# Nanobody substitutions against a Mucilaginibacter nuclear transport factor 2 family protein

An aspartate set among aromatic and aliphatic side chains marked the site on this target, a nuclear transport factor 2 family protein from Mucilaginibacter. All structures and binding effects here were computed, not measured.

Target sequence: MNSDYYQLVRDVNNAFETDDVDFLAAHVTDDVHWQVTGSEPINGKADFIKCCSDTPFKTESLKITVTNILVDGDKAAADGIIEAETLTGKAYRQSFCDIYQFENGMVRYLSTYLDTAYDHAMLGCSDTNETN

Starting nanobody: QVQLQESGGGSVQAGGSLRLSCVASGSYFIILFMDWYRQAPGKQRELVAGIRLGGSTEYGDFVKGRFTISRDNAKNTVYLQMDSLKPEDTAVYYCAALVFRPPKGIKEYWGHGTQVTVSS

Predicted starting complex, target first:
């Protein structure tokens, strides 16, 4: 069962990358719950399909690289990088971490954590190292 | 789905000012950045100004301090204050946004444009 969920996480991310809405609709439960930090949760497959079927002005380049996958029973964690290029040639790069909960071979819960400060985040040191 | 709507365009004499607004509406999205572009007839579309989620800004070289971009997160609105307008600023101005949609969609949206006309 763990190897099945390992592959399901890869296949789900490939489906996001390739906009395979049919695959996604077949692999989430009817009562799926999505949340992304800083956004309202999506509850139910109907809202999931509506969100995934959004009409874009034009498809930009989208690449999802999954770096690590950890599976423990009916849960998984995965991290990686989302990269995109806009129609005007701007590059965008986003780190993510997902927590999955599965039911009967399908995604029941998905929590996504984004690093929203990626463009401007820098680790630095100062003359006076204040706490915290 | 997400929609962008520009407003505030119009006609003004050289030296005048206009304030453009771009309002984003919809559900289940996070705006990663928002840009203003312009396109005059027979010209390529060019960047006017951009503002990112963290607040950093950028401007096209031709702006030379005349325009200021800002955002109001409570209203999902980005503004372009255009001062000291010149006839060369006459163009259709477009709002464009890069939007994250859960769980991993990154989508680009464009408004329909608003005309700015600057008379000598």
């Amino acid at each position: 069962m763990n190897s099945d969920y390992y592959q399901l996480v890869r296949d789900v991310n490939n489906a996001f990358e390739t906009d395979d809405v049919d695959f996604l609709a077949a692999h989430v439960t009817d009562d799926v719950h999505w949340q992304v930090t800083g956004s309202e949760p999506i509850n139910g497959k109907a809202d999931f399909i509506k969100c995934c079927s959004d009409t874009p002005f034009k498809t930009e380049s989208l690449k999802i690289t999954v770096t690590n996958i950890l599976v423990d029973g009916d849960k998984a964690a995965a991290d990686g990088i989302i990269e995109a290029e806009t129609l005007t040639g701007k590059a965008y790069r986003q780190s993510f971490c997902d927590i999955y909960q599965f039911e009967n071979g399908m995604v029941r819960y998905l929590s996504t954590y984004l690093d929203t400060a990626y463009d401007h985040a820098m680790l630095g040191c100062s003359d006076t190292n204040e706490t915290n | 789905q997400v929609q962008l709507q520009e407003s505030g365009g119009g006609s003004v004499q050289a030296g005048g000012s206009l304030r453009l607004s771009c309002v984003a509406s919809g559900s289940y999205f996070i705006i990663l950045f928002m840009d203003w572009y312009r396109q005059a007839p027979g010209k390529q579309r060019e960047l006017v100004a951009g503002i990112r989620l963290g607040g950093s800004t950028e401007y096209g070289d031709f702006v030379k301090g005349r325009f200021t971009i800002s955002r109001d997160n409570a209203k999902n609105t980005v503004y372009l204050q255009m001062d000291s307008l010149k006839p060369e600023d006459t163009a259709v101005y477009y709002c464009a946004a890069l939007v994250f949609r859960p769980p991993k969609g990154i989508k680009e949206y464009w408004g329909h444009g608003t005309q700015v006309t600057v008379s000598s």

Numbering runs sequentially along each chain, without an antibody scheme. Each trial altered the parent sequence, meaning the best binder design up to that point.

## 1. I30S

I30S replaced a CDR1 isoleucine that rested on target V36 and S39. The variant was predicted to bind far more weakly than the parent sequence. It had no reliable pose, perhaps because serine was too small and polar to cover V36.

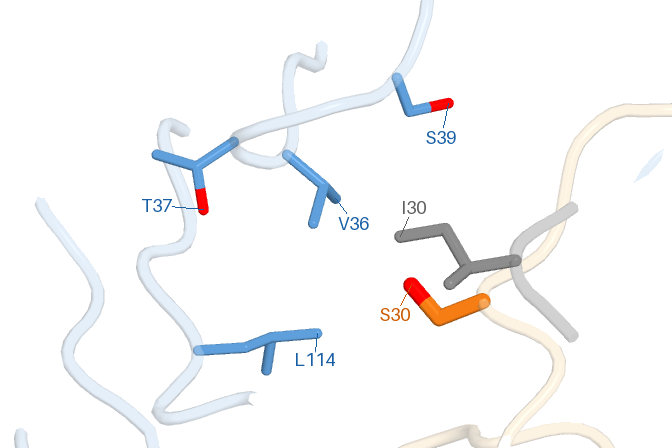
I30S overlaid on the parent pose, with the old side chain gray, the new one orange and target residues including V36 and S39 blue. Dashes in these pictures mark polar contacts in a single prediction; the text follows the consensus of the predictions, so the two can differ.

## 2. P103S

P103S changed a CDR3 proline lying against target F16 and W34. The variant lost much of its predicted affinity. It could not be placed with confidence, suggesting that these aromatic rings needed a nonpolar partner.

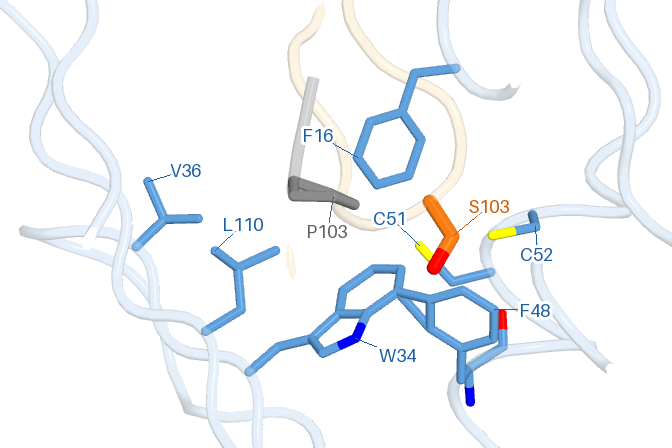
P103S overlaid on the parent pose, near target F16 and W34.

## 3. P103M

P103M put methionine in place of the same proline beside target F16 and W34. On its own, it appeared to strongly disfavor modelled binding. Again no dependable pose emerged, so proline's compact, rigid ring probably mattered beyond its hydrophobicity.

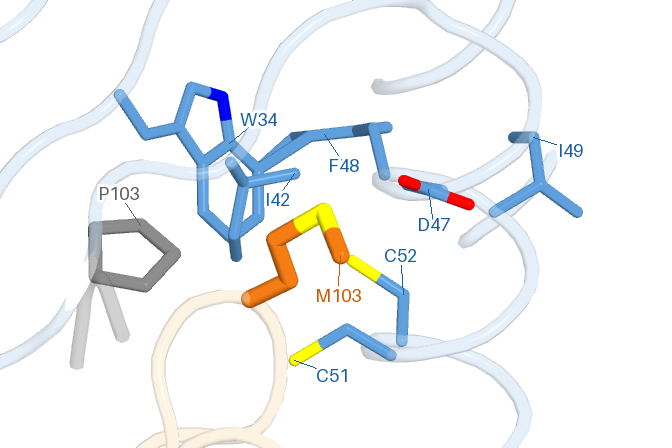
P103M overlaid on the parent pose, near target W34 and F48.

## 4. G105N

G105N added a side chain at a CDR3 position with no steady target contact. Predicted affinity rose, and the substitution was carried forward. N105 hydrogen-bonded to the backbone of target C51, which may have anchored the loop, although CDR2 lost its links to target D119 and H120.

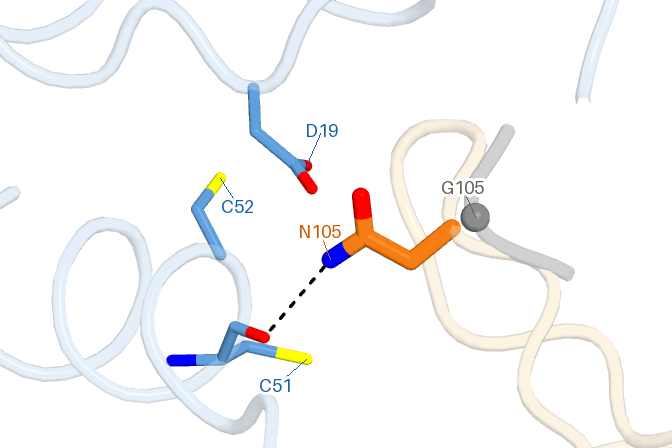
G105N near target D19, C51 and C52.

## 5. K104E

K104E reversed the charge of a CDR3 lysine that formed a salt bridge with target D98, hydrogen-bonded to N13 and lay against F16, I64 and F96. The computed verdict was greatly reduced binding. No reliable pose remained, plausibly because D98 repelled the glutamate.

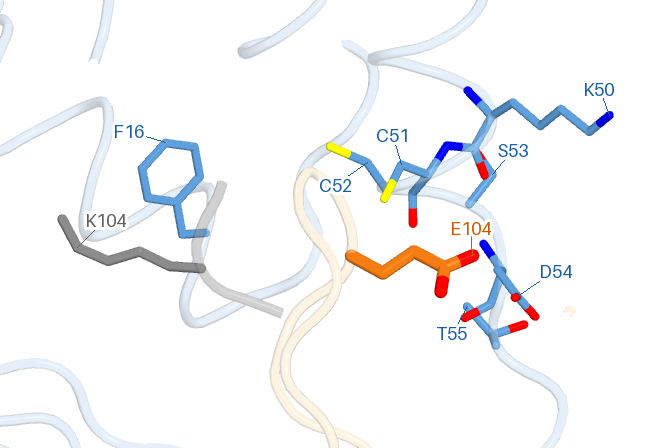
K104E overlaid on the parent pose, near target F16, C51 and D54.

## 6. G54S+K104F

G54S+K104F altered a CDR2 glycine that grazed target T116 and A117, plus the lysine paired with target D98. Predicted binding went sharply downward. The pose was uncertain; losing the salt bridge was a likely cause, though neither substitution was tested alone.

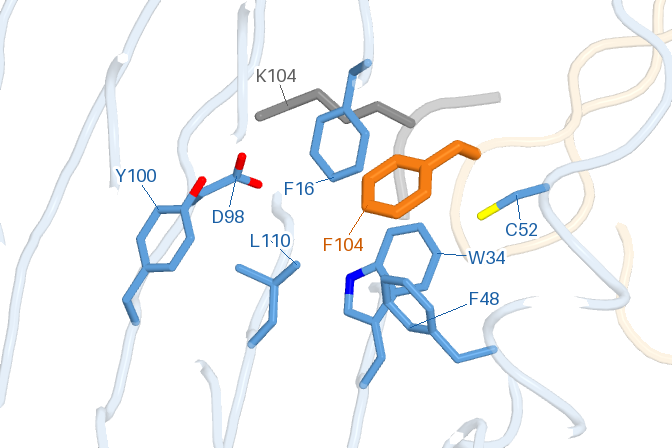
K104F near target F16, W34 and D98.

## 7. L53S

L53S replaced a CDR2 leucine that only brushed target Q94 and D115. Variant and parent sequence were predicted to bind about equally, so leucine stayed. Serine just reached target T116, and with such light contact either way, the position probably contributed little.

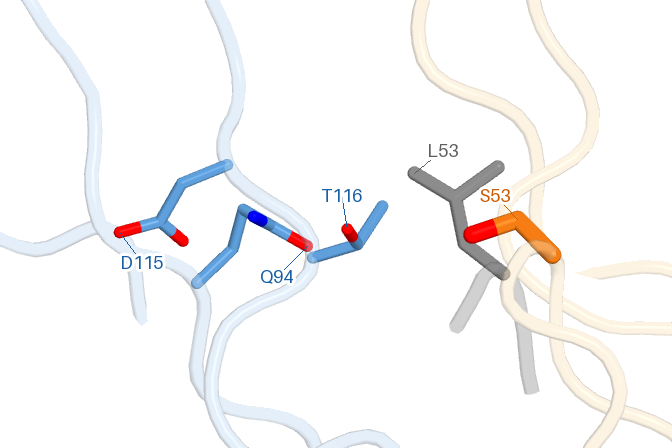
L53S near target Q94, D115 and T116.

## 8. P102W

P102W replaced a CDR3 proline touching target W34, V36 and I42. The variant roughly kept its predicted affinity and was not adopted. Tryptophan retained those partners, reached target S39 and C51, and hydrogen-bonded to the E40 backbone. Contacts lost by binder N105 and K107 may have offset these gains.

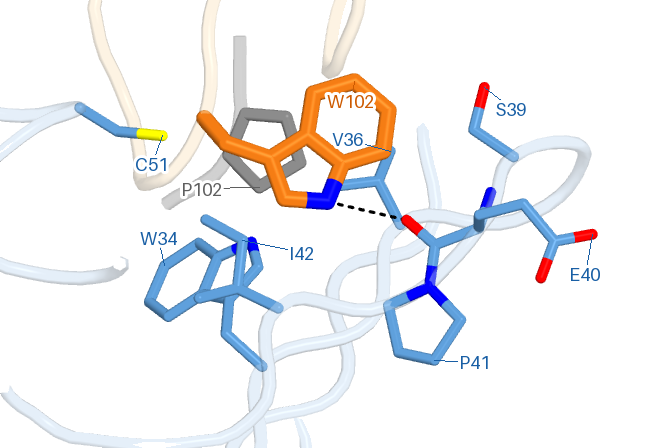
P102W near target W34, E40 and I42.

## 9. Y28D

Y28D removed a CDR1 tyrosine that covered target E40, P41, I42 and C51. Taken alone, it appeared to heavily disfavor computed binding. Aspartate kept only a glancing contact with E40, and was probably too short and poorly suited to a surface bearing the acidic E40 and D47.

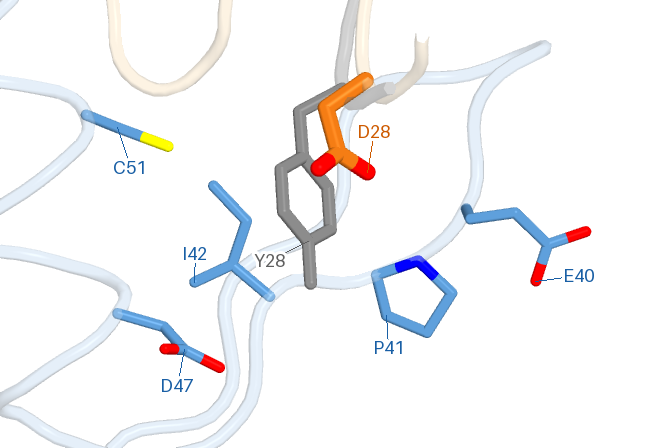
Y28D near target E40, P41 and D47.

## 10. I106K

I106K put a charge where a CDR3 isoleucine met target L62 and I82. Relative to the parent sequence, expected affinity was much lower. No trustworthy pose was found, consistent with the cost of burying a charge against aliphatic side chains.

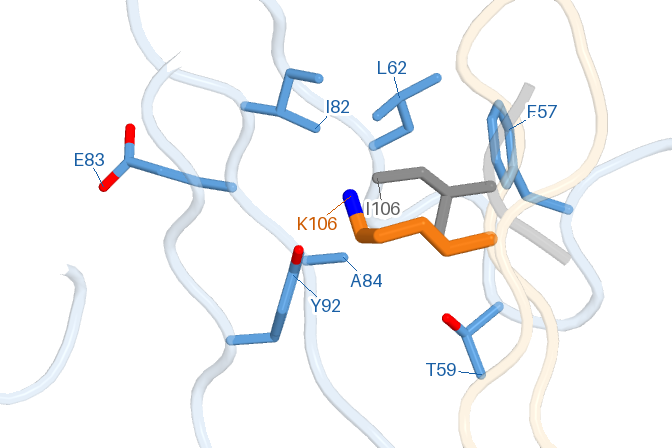
I106K near target L62, I82 and Y92.

## 11. L98R+K104V

L98R+K104V replaced the binder's CDR3 leucine on target Y92 and its lysine reaching target N13 and D98. The predicted verdict was severely reduced binding. The binder had no convincing placement. Either a charge at a nonpolar contact or the missing salt bridge could have been responsible.

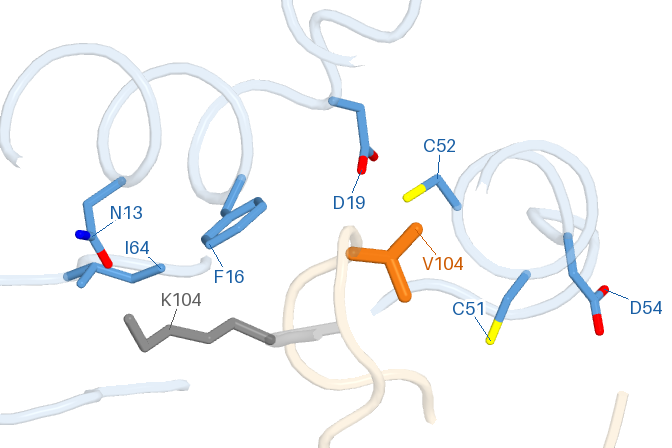
K104V overlaid on the parent pose, near target N13, F16 and I64.

## 12. I106P

I106P exchanged the isoleucine on target L62 and I82 for proline. Predicted binding showed no clear shift, and the parent sequence stood. Proline touched both residues, suggesting that a compact nonpolar ring was sufficient.

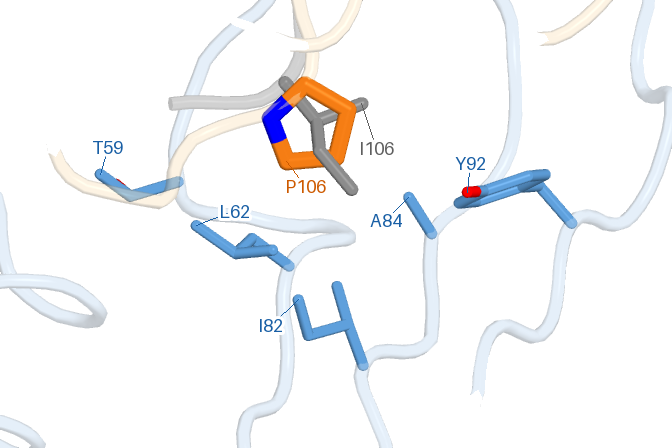
I106P near target L62 and I82.

## 13. L98V+I106F

L98V+I106F shortened the leucine on target Y92 and enlarged the isoleucine on target L62 and I82. The variant was predicted to bind more weakly than the parent sequence. Valine still met Y92, while phenylalanine touched I82 and Y92 but not L62. Binder F33 and P103 also lost contacts, hinting at a shifted fit that either substitution could have caused.

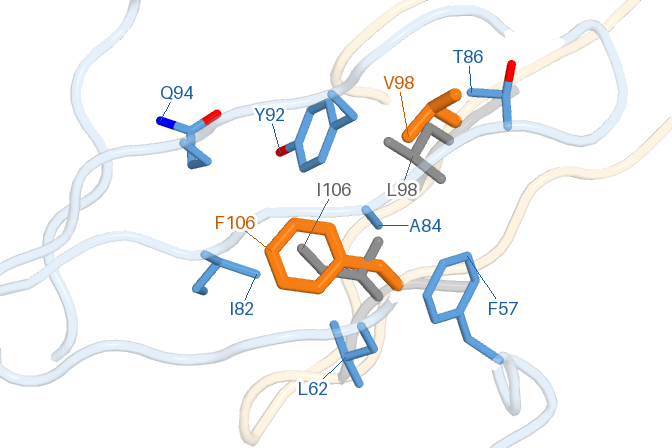
L98V+I106F near target L62, I82 and Y92.

## 14. K104Y+K107F

K104Y+K107F removed two CDR3 lysines: K104 paired with target D98, while K107 paired with target D19 and contacted D54, F57 and K58. The variant lost predicted affinity. Tyrosine occupied the hydrophobic pocket and hydrogen-bonded to D98, and phenylalanine lay on target T55, F57 and K58. These contacts apparently fell short of replacing both salt bridges.

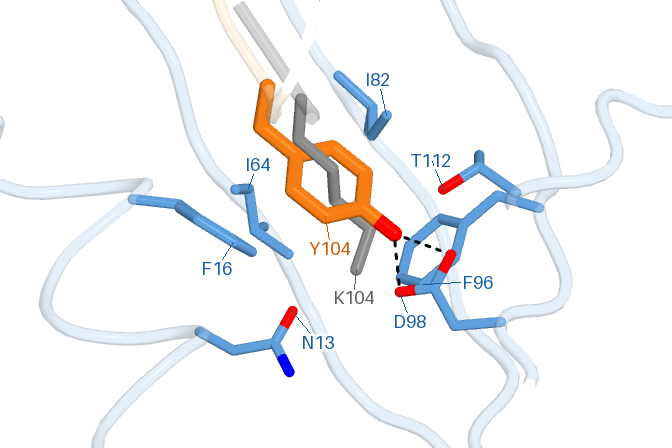
K104Y near target F16, F96 and D98.

## 15. F100H

F100H changed a CDR3 phenylalanine seated on target V36, I82 and L114. By itself, it appeared to strongly disfavor modelled binding. The pose became unreliable, probably because histidine's polar ring matched this aliphatic patch poorly.

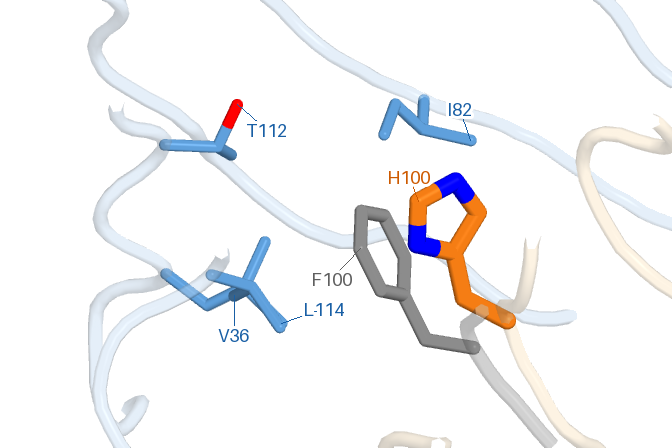
F100H overlaid on the parent pose, near target V36, I82 and L114.

## 16. Y28R+I30V

Y28R+I30V changed the CDR1 tyrosine on target E40, P41, I42 and C51, and the isoleucine on target V36, G38 and S39. Predicted affinity was raised, and both substitutions entered the parent sequence. Arginine kept the tyrosine's partners, adding a salt bridge to target D47 and a hydrogen bond to the P41 backbone. Valine sat against target V36 and L114. Charge pairing plausibly helped, but the two contributions were not separated.

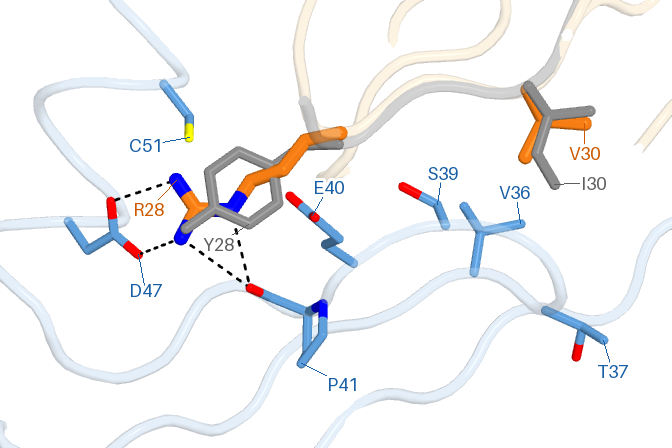
Y28R+I30V near target V36, P41 and D47.

## 17. I106L

I106L swapped the isoleucine on target L62 and I82 for its isomer. The computed verdict was essentially unchanged binding, so isoleucine remained. Leucine met the same residues, suggesting that the branch position mattered little.

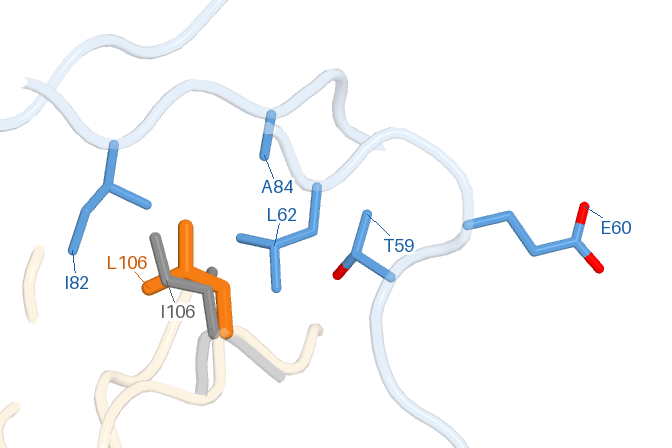
I106L near target L62, I82 and A84.

## 18. P102L

P102L replaced the proline that now contacted target V36 and I42. Predicted binding moved upward, and the substitution was kept. Leucine held both contacts and added target Q35, while binder R28 and R101 gained hydrogen bonds to target S39 and D54, respectively. A flexible, medium-sized side chain may have let the loops settle better than proline or tryptophan did.

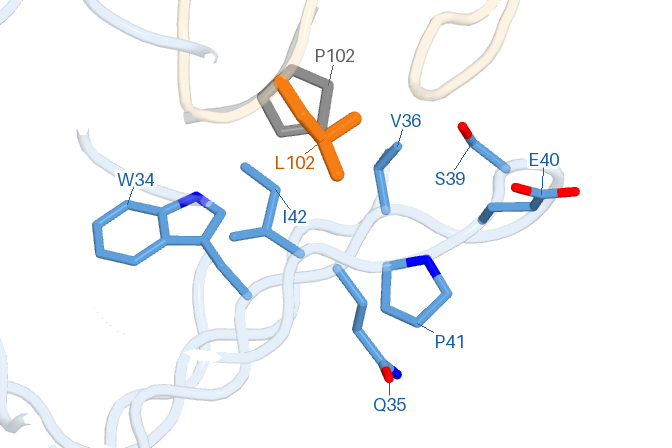
P102L near target Q35, V36 and I42.

## The final design

The best design carried Y28R+I30V+P102L+G105N. It was predicted to bind far better than the starting nanobody, with a confidently modelled interface.

Final sequence: QVQLQESGGGSVQAGGSLRLSCVASGSRFVILFMDWYRQAPGKQRELVAGIRLGGSTEYGDFVKGRFTISRDNAKNTVYLQMDSLKPEDTAVYYCAALVFRLPKNIKEYWGHGTQVTVSS

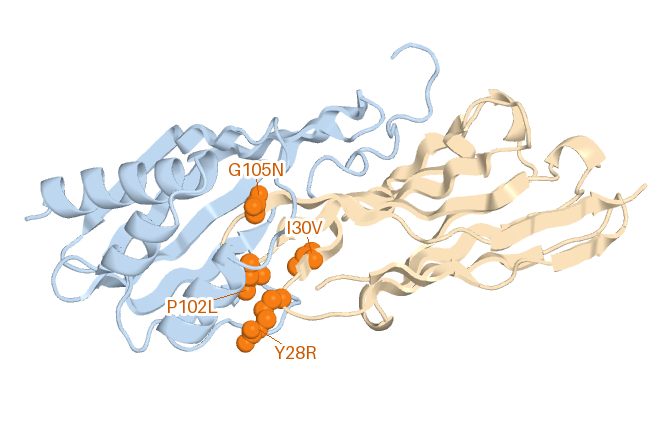
The final complex, with the target pale blue, the binder pale orange and side chains that differ from the start as orange spheres.

## What this target wants from a binder

The predictions favored a largely nonpolar CDR3 contact surface around one lysine, K104, whose hydrocarbon stem lay among hydrophobic residues while its charged tip reached target D98. Every variant lacking it fared worse, although only glutamate was tried alone. Around it, the binder did best with phenylalanine at 100, leucine at 102 and proline at 103. Position 106 accepted isoleucine, leucine or proline. Asparagine was favored over glycine at 105, but its hydrogen bond disappeared in several variants without apparent penalty, leaving that gain incompletely explained.

In CDR1, the predictions favored arginine at 28, facing target D47, together with a small aliphatic residue at 30 on target V36. Binder D35 and E58 paired with target K90 but were never varied. The changes to avoid, by these predictions, were acids at binder positions 28 and 104, serine at 30, histidine at 100, lysine at 106, and serine or methionine at 103.